# Minibinder design against gamma-glutamylcyclotransferase

The binder, a 90-residue minibinder, covered a surface of gamma-glutamylcyclotransferase from Alphaproteobacteria formed by the target's N-terminal segment, a helix and neighbouring strands. Every structure shown here and every effect on binding came from computation rather than experiment.

Target sequence: MRVPLYFAYGSNMDASAMAARCPRSRLIGRGRLAGYRTILMASGFVSVAPDRRMSVHGVLWDVAVGDVAALDRYEDVARGLYAKKNFAILREPVGSVHALTYVGGRPDLGAAPRGYFDGVIAAARAQALPGDYIDYLSGLPSIHQSGRRP

Starting binder sequence: MSKNLTKKEREEPKKESVVIVFNWIMLFLAGDNEKLLKLLEENKEKIENASYEELIELFKEFTEEAGIDKKLAEYLLEEFEEYIEEKKAM

Predicted structure:
Amino acid sequence: MRVPLYFAYGSNMDASAMAARCPRSRLIGRGRLAGYRTILMASGFVSVAPDRRMSVHGVLWDVAVGDVAALDRYEDVARGLYAKKNFAILREPVGSVHALTYVGGRPDLGAAPRGYFDGVIAAARAQALPGDYIDYLSGLPSIHQSGRRP
Amino acid sequence: MSKNLTKKEREEPKKESVVIVFNWIMLFLAGDNEKLLKLLEENKEKIENASYEELIELFKEFTEEAGIDKKLAEYLLEEFEEYIEEKKAM
């Protein structure tokens, strides 16, 4: 029995970043949150919104109890950037599990650093998420992109 | 006294982490369990101010009262207790 479980659909799909942040974490595999779509908040960070036609794809992590506080701090839960929700996540190739997921709270809080969303797409490719889902991500409006002026 | 950190000032970051872990585990166990979610909401201030021993007691009380699977609750309680012991030793 390997708990607790965490579903990552943003920057924490990047295995190197996750290993640095939560060194005792283990990648379980790919999963999806049915009935939601991935969105960009005004801040430029990712979140999810209900959409019966779509799924959010990502990966499940087994996160050691000792790494949970660092994960919460990264998601800036204390300031309300993200809040935790428990979702049923569909696993590959079959089954479902409950996992905690970070859902955006205040959409105007913070600003995603330059290259953040490109990193999310790169992590999605590295995790071999479905091609049509990656196409969807690539088509999200870039108006939330934050960056420095030339 | 004003020149040295009090016990509270040394212990507050460690306790904050223990409360974070407590709440993470409770939310994981709850899922859509309305009774556990209500217990957490009603006792938010008590949880934030609880001693380590009180958090262990709350863990047991909430999981029993909400009818959480006993084997799962006992497993995670052991993990939580080990985390607390690690923080006490630091």
């Amino acid at each position: 029995m390997r708990v607790p479980l965490y579903f990552a659909y943003g920057s924490n799909m990047d295995a190197s970043a996750m290993a640095a942040r939560c060194p005792r974490s283990r990648l379980i595999g790919r999963g999806r949150l049915a009935g939601y779509r991935t969105i960009l908040m005004a801040s430029g960070f990712v979140s999810v919104a209900p959409d019966r036609r779509m799924s959010v794809h990502g990966v499940l992590w087994d996160v050691a109890v000792g790494d949970v506080a660092a994960l919460d701090r990264y998601e800036d839960v204390a300031r309300g950037l993200y809040a935790k929700k428990n979702f049923a996540i569909l696993r590959e190739p079959v089954g479902s599990v409950h996992a905690l997921t970070y859902v955006g709270g205040r959409p105007d809080l913070g600003a995603a650093p330059r290259g953040y969303f490109d990193g999310v797409i790169a992590a999605a490719r590295a995790q071999a998420l479905p091609g049509d889902y990656i196409d969807y991500l690539s088509g999200l409006p870039s108006i939330h992109q934050s960056g420095r002026r030339p | 006294m004003s020149k040295n950190l009090t016990k509270k000032e040394r212990e507050e970051p460690k306790k904050e982490s223990v409360v974070i872990v407590f709440n993470w585990i409770m939310l994981f166990l709850a899922g859509d369990n309305e009774k556990l979610l209500k217990l957490l909401e009603e006792n938010k201030e008590k949880i934030e101010n609880a001693s380590y021993e009180e958090l262990i007691e709350l863990f047991k009380e909430f999981t029993e009262e909400a009818g959480i699977d006993k084997k799962l609750a006992e497993y995670l309680l052991e993990e939580f207790e080990e985390y607390i012991e690690e923080k006490k030793a630091m």

Binder helix 1 laid S17, I20, V21 and I25 along the target helix, while W24, L27 and F28 reached the strands. Binder helix 4 met the target's N-terminus through L72, Y75 and L76, and its helix through Y83. Each candidate changed binder residues in the parent sequence, meaning the best design up to that point.

## 1. W24E + F28N

Once W24E + F28N was introduced, the predicted interaction weakened sharply. In the parent sequence, W24 lay against target P4, Y6, V68, K84 and L100 and hydrogen-bonded to D72 and Y102, while binder F28 covered target V3, P4, L5 and L100. The candidate could not be placed reliably, probably because smaller polar side chains could not replace rings on this largely nonpolar patch.

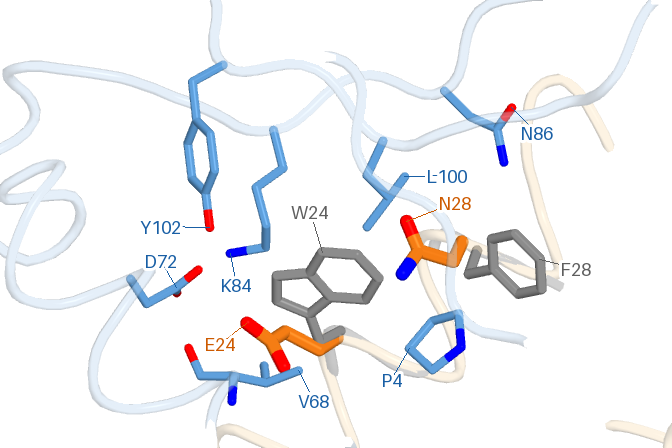
W24E + F28N is laid onto the parent pose near target P4, L100 and Y102, with old side chains gray, new ones orange and target residues blue. The close-ups each come from a single predicted structure, whose polar contacts are dashed; the discussion ignores those that don't recur across predictions.

## 2. I20N + Y75F + L76R

I20N + Y75F + L76R was predicted to strongly disfavor complex formation. Binder I20 had rested on target A69 and D72, Y75 had hydrogen-bonded to the target M1 backbone, and L76 had met target V3. No dependable binding mode emerged. Polar groups at two hydrophobic contacts were a plausible cause, though no change was isolated.

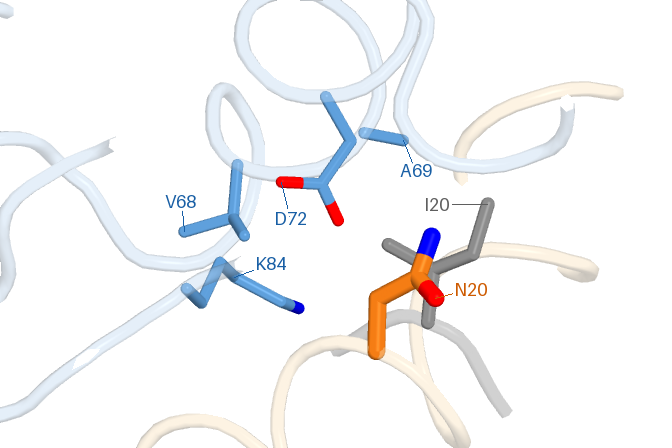
I20N is shown with target V68, A69 and D72.

## 3. N4K + P13I + F28W

The N4K + P13I + F28W substitutions enhanced predicted affinity. Binder W28 kept most of the phenylalanine's contacts, reached target R2 and hydrogen-bonded to the target H98 backbone, as an indole NH can and a phenyl ring cannot. Binder I13 gained a backbone hydrogen bond to target R73, while loop position 4 stayed off the interface. These gains may have outweighed the loss of the bond between binder W24 and target D72. The candidate became the parent sequence.

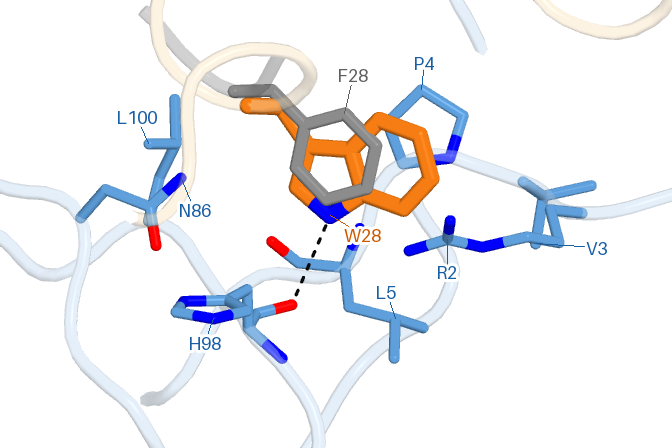
F28W is shown with target R2, P4, N86 and H98.

## 4. E16F + L27M

For the modelled complex, E16F + L27M was a strongly affinity-reducing change. Binder L27 had lain against target K84 and L100, with a backbone hydrogen bond to N86, whereas binder E16 had only grazed target R73. The candidate's placement was uncertain. Flexible methionine may have fitted the strands less well than branched leucine.

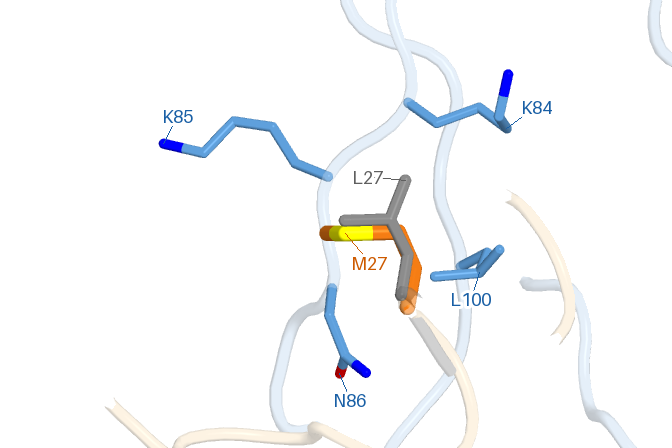
L27M is laid onto the parent pose beside target K84, N86 and L100.

## 5. I13E + S17E + V19I + I20S

With I13E + S17E + V19I + I20S in helix 1, the computed interaction became much weaker. Binder E17 replaced a hydrogen bond to target R73 with a salt bridge and met A69, but binder E13 lost the backbone bond to R73. Binder S20 traded isoleucine's contact with target V68, A69 and D72 for a hydrogen bond to D72; position 19 stayed uninvolved. The new polar contacts may not have repaid the lost hydrophobic cover.

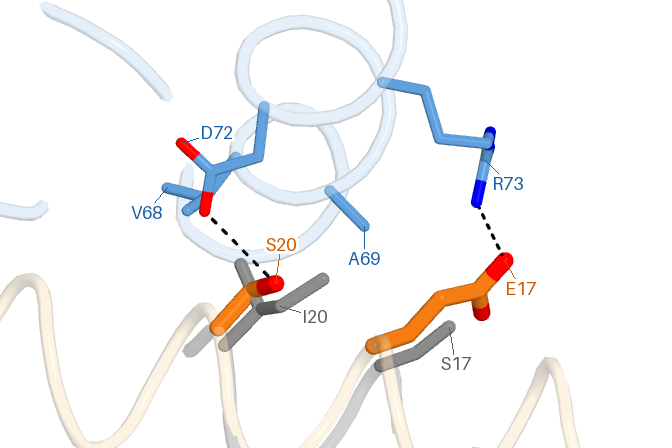
I20S + S17E is shown with target V68, A69, D72 and R73.

## 6. V21E + G31D + Y83H

V21E + G31D + Y83H was expected to disfavor the complex heavily. Binder V21 had sat against target V68, Y83 against target V65 and G66, and loop residue G31 just within reach of target N86 and H98. No trustworthy pose was found. A carboxylate facing nonpolar V68 was one likely liability.

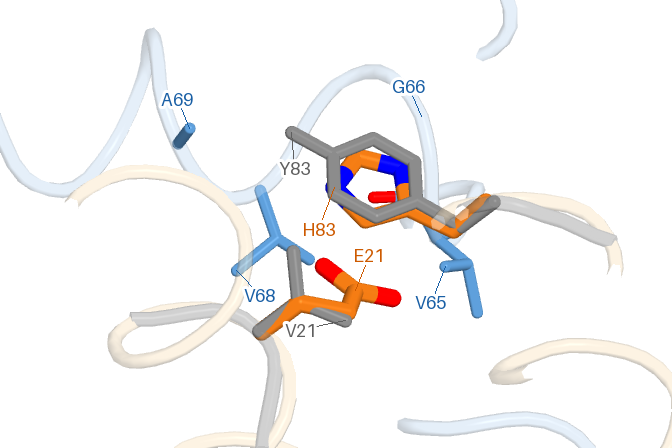
V21E + Y83H is laid onto the parent pose near target V65, G66 and V68.

## 7. L27M + L72I + Y83F

The L27M + L72I + Y83F substitutions greatly reduced predicted affinity. All were conservative, yet the binder no longer settled convincingly on the target. The original side chains had contacted target K84 and L100 (from L27), R2 (from L72), and V65 and G66 (from Y83). L27M again accompanied a large loss, but again was not tested alone.

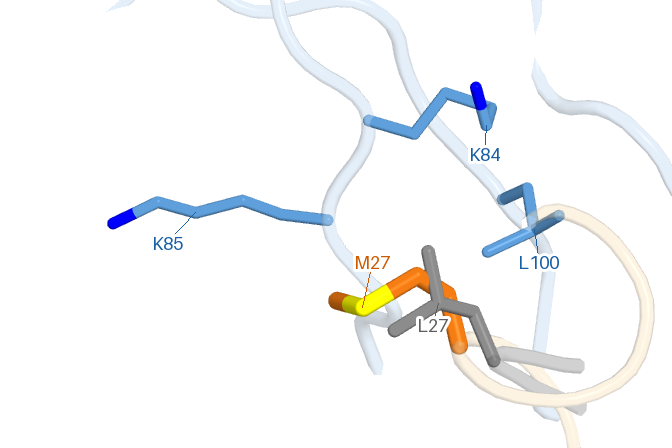
L27M is shown with target K84, K85 and L100.

## 8. I13W + S17D + L76Y

In the predicted complex, I13W + S17D + L76Y was an affinity-reducing change. Binder W13 kept the backbone bond to target R73 and leaned against it, and binder D17 formed a salt bridge with the same arginine. Binder Y76, where leucine had only brushed target P4, covered R2, V3 and P4 and hydrogen-bonded to the R2 and V3 backbone. However, binder W28 lost its bond to target H98, so the bulky tyrosine may have disturbed their shared patch.

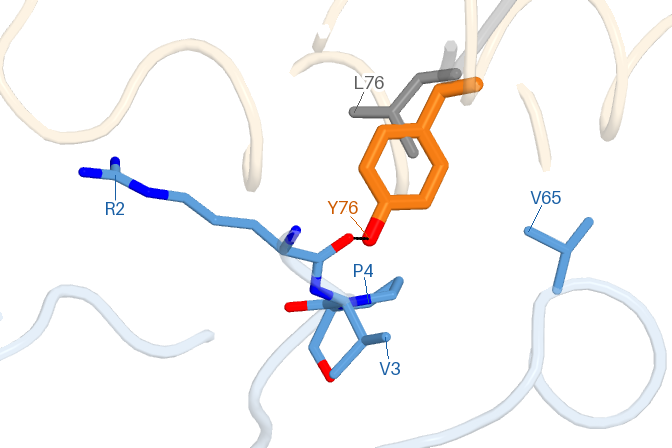
L76Y is shown with target R2, V3 and P4.

## 9. L27A + W28M + L72F + Y83E

Once L27A + W28M + L72F + Y83E was introduced, the modelled interaction weakened severely. No reliable arrangement remained to inspect. Trimming binder L27 and removing the W28 ring presumably uncovered target L100 and its neighbours, while helix 4 now offered a charge where tyrosine had met target V65 and G66.

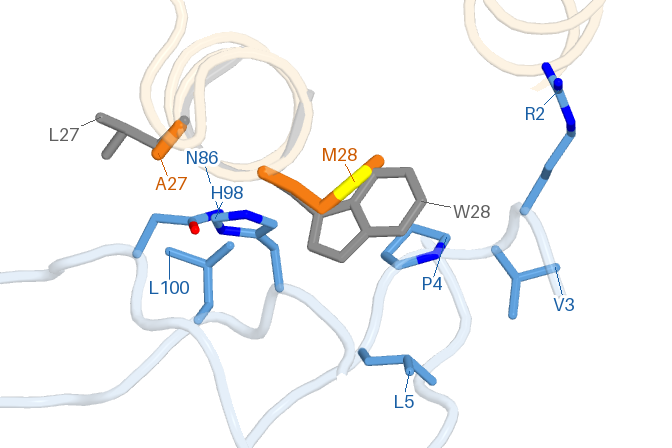
W28M + L27A is shown with target P4, N86, H98 and L100.

## 10. I13A + E16S + L72I + L76F

I13A + E16S + L72I + L76F was computed to strongly disfavor complex formation. Binder F76 gained contact with target V3, but I72 lost target R2. In helix 1, A13 lacked the backbone bond to target R73, and S16 made no lasting contact. Loosening at both ends of the site may have outweighed the gain.

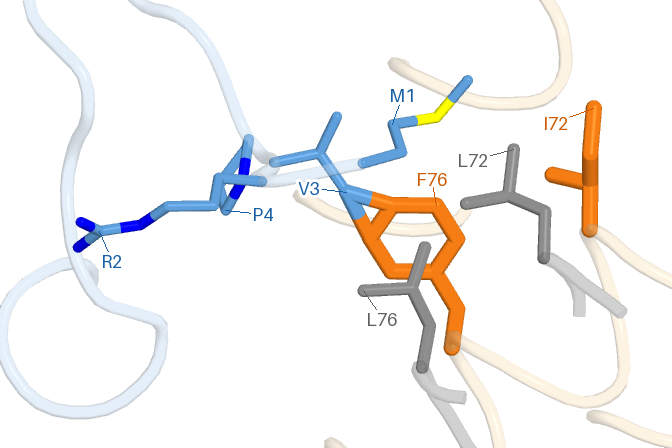
L76F + L72I is shown with target M1, R2, V3 and P4.

## 11. D32Q + Y83F

The D32Q + Y83F substitutions lowered predicted affinity steeply. Binder loop residue 32, previously clear of the target, now touched target H98, and binder F83 kept the tyrosine's contacts with target V65 and G66. Binder I13 lost its backbone bond to target R73, but these small differences did not explain so large a drop.

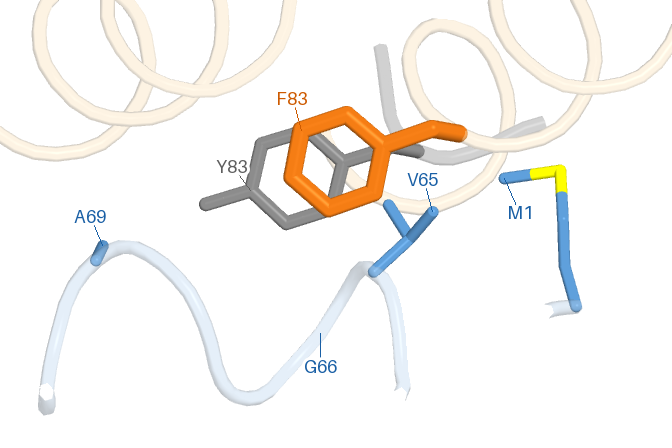
Y83F is shown with target V65, G66 and A69.

## 12. E16I + I25V + D32N + Y75D

For the bound minibinder, E16I + I25V + D32N + Y75D was predicted to be affinity-reducing. Binder V25 and E79 settled against target V65, N32 grazed target H98, and I16 stayed clear. Binder D75 largely gave up the tyrosine's contact with target M1, Y83 left target V65, and both I13 and S17 lost their hydrogen bonds to target R73. Leaving that arginine without either partner may have mattered most.

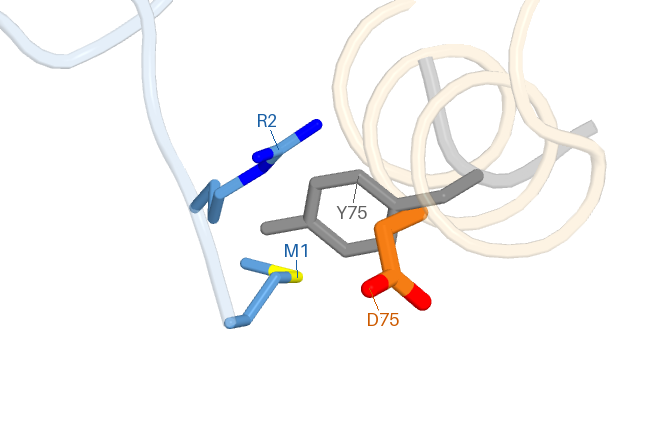
Y75D is shown with target M1 and R2.

## 13. V21T + L76I

Once V21T + L76I was introduced, the predicted interaction strengthened. Binder T21, similar in shape to valine, kept target V68 and added V65, and binder I76 made fuller contact with target P4. Binder W24 regained its bond to target D72, and I25 and E79 closed onto target V65, although I13 lost its bond to target R73 and Y83 left V65. The similarly sized replacements seemed to let the helices seat better. This candidate replaced candidate 3 as the parent sequence.

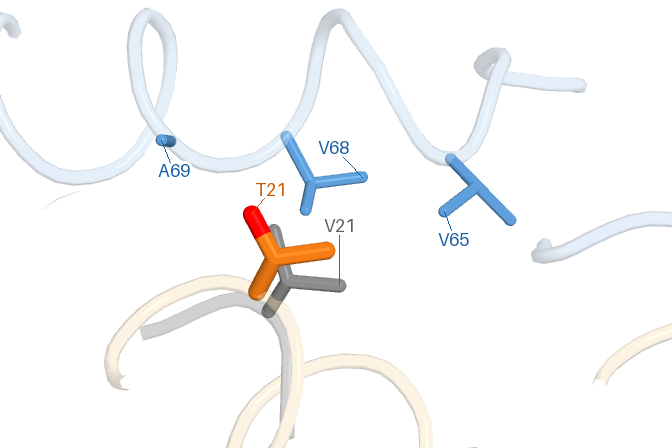
V21T is shown with target V65, V68 and A69.

## 14. W24F + W28F

W24F + W28F was predicted to disfavor complex formation by a wide margin. Both phenylalanines retained most of the nonpolar contacts, including target P4 and L100. However, binder position 24 lost its hydrogen bonds to target D72 and Y102 and exchanged Y6 for L71, and position 28 lost its bond to the target H98 backbone. This suggested that the patch rewarded indole's size and NH group, though the two positions were not separated.

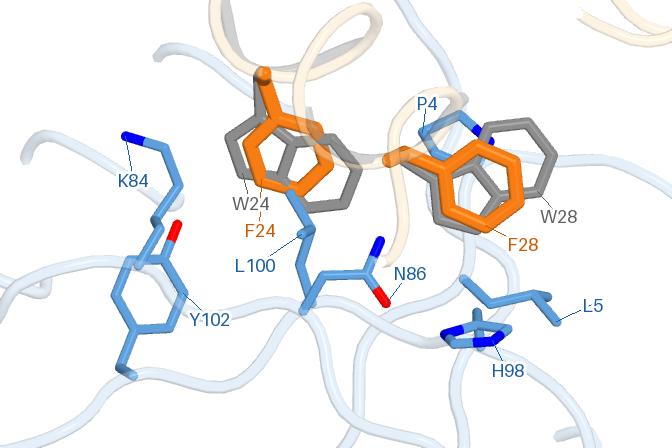
W24F + W28F is shown with target P4, H98, L100 and Y102.

## 15. S17V + I20S + F80M

The S17V + I20S + F80M substitutions sharply reduced modelled affinity, and the binding mode became uncertain. Valine could not reproduce the hydrogen bond from binder S17 to target R73, and serine lacked the bulk that binder I20 had set against target A69 and D72. These seemed likelier causes than the change at binder F80, which had only skimmed target V65.

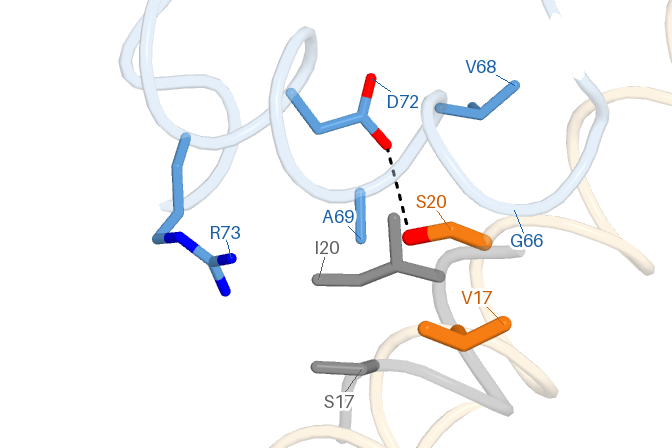
I20S + S17V is shown with target A69, D72 and R73.

## 16. E16Q + T21L + L27R + F80M

In the computed complex, E16Q + T21L + L27R + F80M was a strongly affinity-reducing change. The binder adopted a different pose, in which R27 met target H98 and lost leucine's contacts with K84, N86 and L100. Binder L21 still touched target V65 and V68, and positions 16 and 80 remained peripheral. Arginine was probably a poor match for nonpolar L100 and positively charged K84.

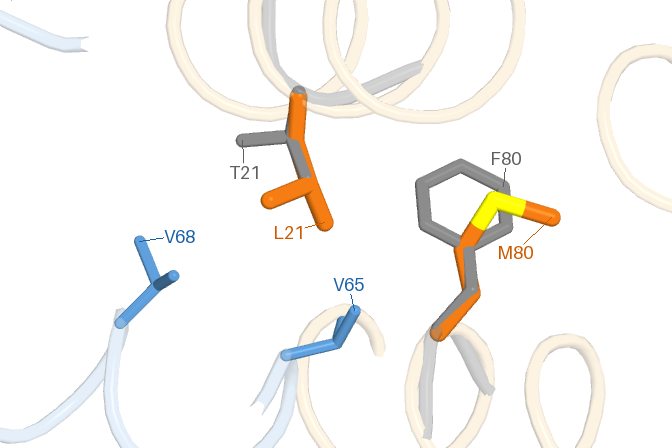
T21L + F80M is shown near target V65 and V68, with the parent binder laid onto the new pose.

## 17. E16R + E79K

With E16R + E79K in place, the predicted interaction weakened greatly. The pose shifted, and binder K79 met target M1, whereas the glutamate had met V65. Binder position 16 had no stable contact before or after. Repulsion between R16 and nearby target R73 was possible, but the contacts did not establish it.

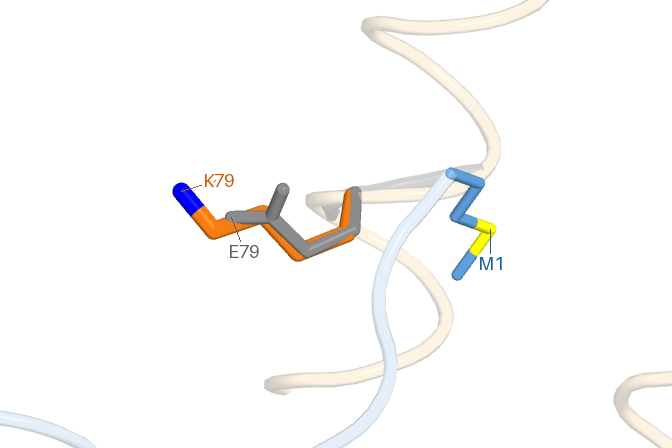
E79K is shown near target M1, with the parent binder laid onto the new pose.

## 18. S17D + I25L + Y75E + E79K

S17D + I25L + Y75E + E79K was predicted to favor complex formation. Binder D17 turned the hydrogen bond to target R73 into a salt bridge and touched A69, while binder L25 spanned target V65 and P4. Binder K79 stayed on target V65, and E75 gave up target V3 for a glancing contact with R2. Elsewhere, binder I20 gained target R73 and Y83 regained target V65, while T21 lost V65 and W24 lost its bond to target D72.

Charge pairing and broader nonpolar cover plausibly helped. S17D and E79K had each appeared in a poorer candidate, so neither could be judged apart from its companions. All four changes were kept.

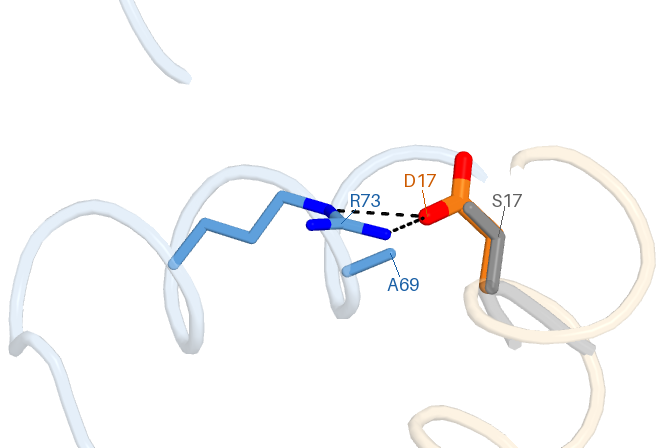
S17D is shown with target A69 and R73.

## The resulting design

Candidate 18 was the best overall, with much stronger predicted binding than the starting design. It combined the changes from candidates 3, 13 and 18.

Final binder sequence: MSKKLTKKEREEIKKEDVVITFNWLMLWLAGDNEKLLKLLEENKEKIENASYEELIELFKEFTEEAGIDKKLAEEILEKFEEYIEEKKAM

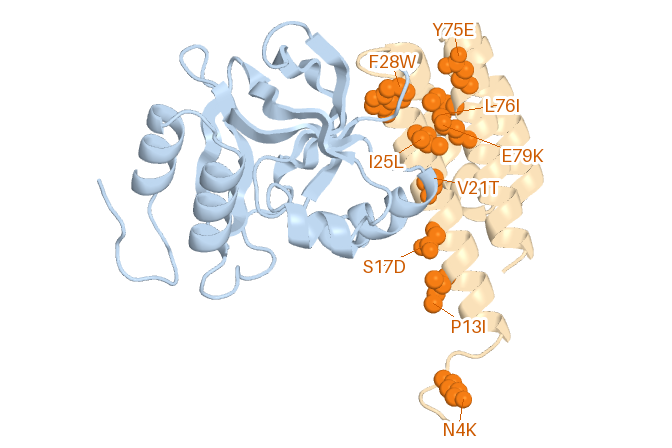
The whole final complex is shown with the target pale blue, the binder pale orange and side chains that differ from the start as orange spheres.

## What the predictions favored

Binder helix 1 carried most of the interface. The predictions favored tryptophan at 24 and 28, covering target P4 and L100 while hydrogen-bonding to Y102 and the H98 backbone. Around these, they favored branched nonpolar side chains at binder 20, 25 and 27, and a small, uncharged threonine at 21 against target V68. Acidic residues suited target R73, which formed salt bridges with binder E16 and D17 in the final model. Helix 4 added L72 and I76 against target R2 and P4, and K79 and Y83 against target V65.

Because changes always came in groups, the cautions for single positions remained inferences. The predictions argued against smaller side chains at binder 24 and 28, polar ones at 20, replacing L27 or Y83, charge at 21, and aromatic or charged residues at 76. Extra contacts at the rim were no guarantee of better predicted binding, and the favored designs all kept the hydrophobic centre covered and target R73 paired.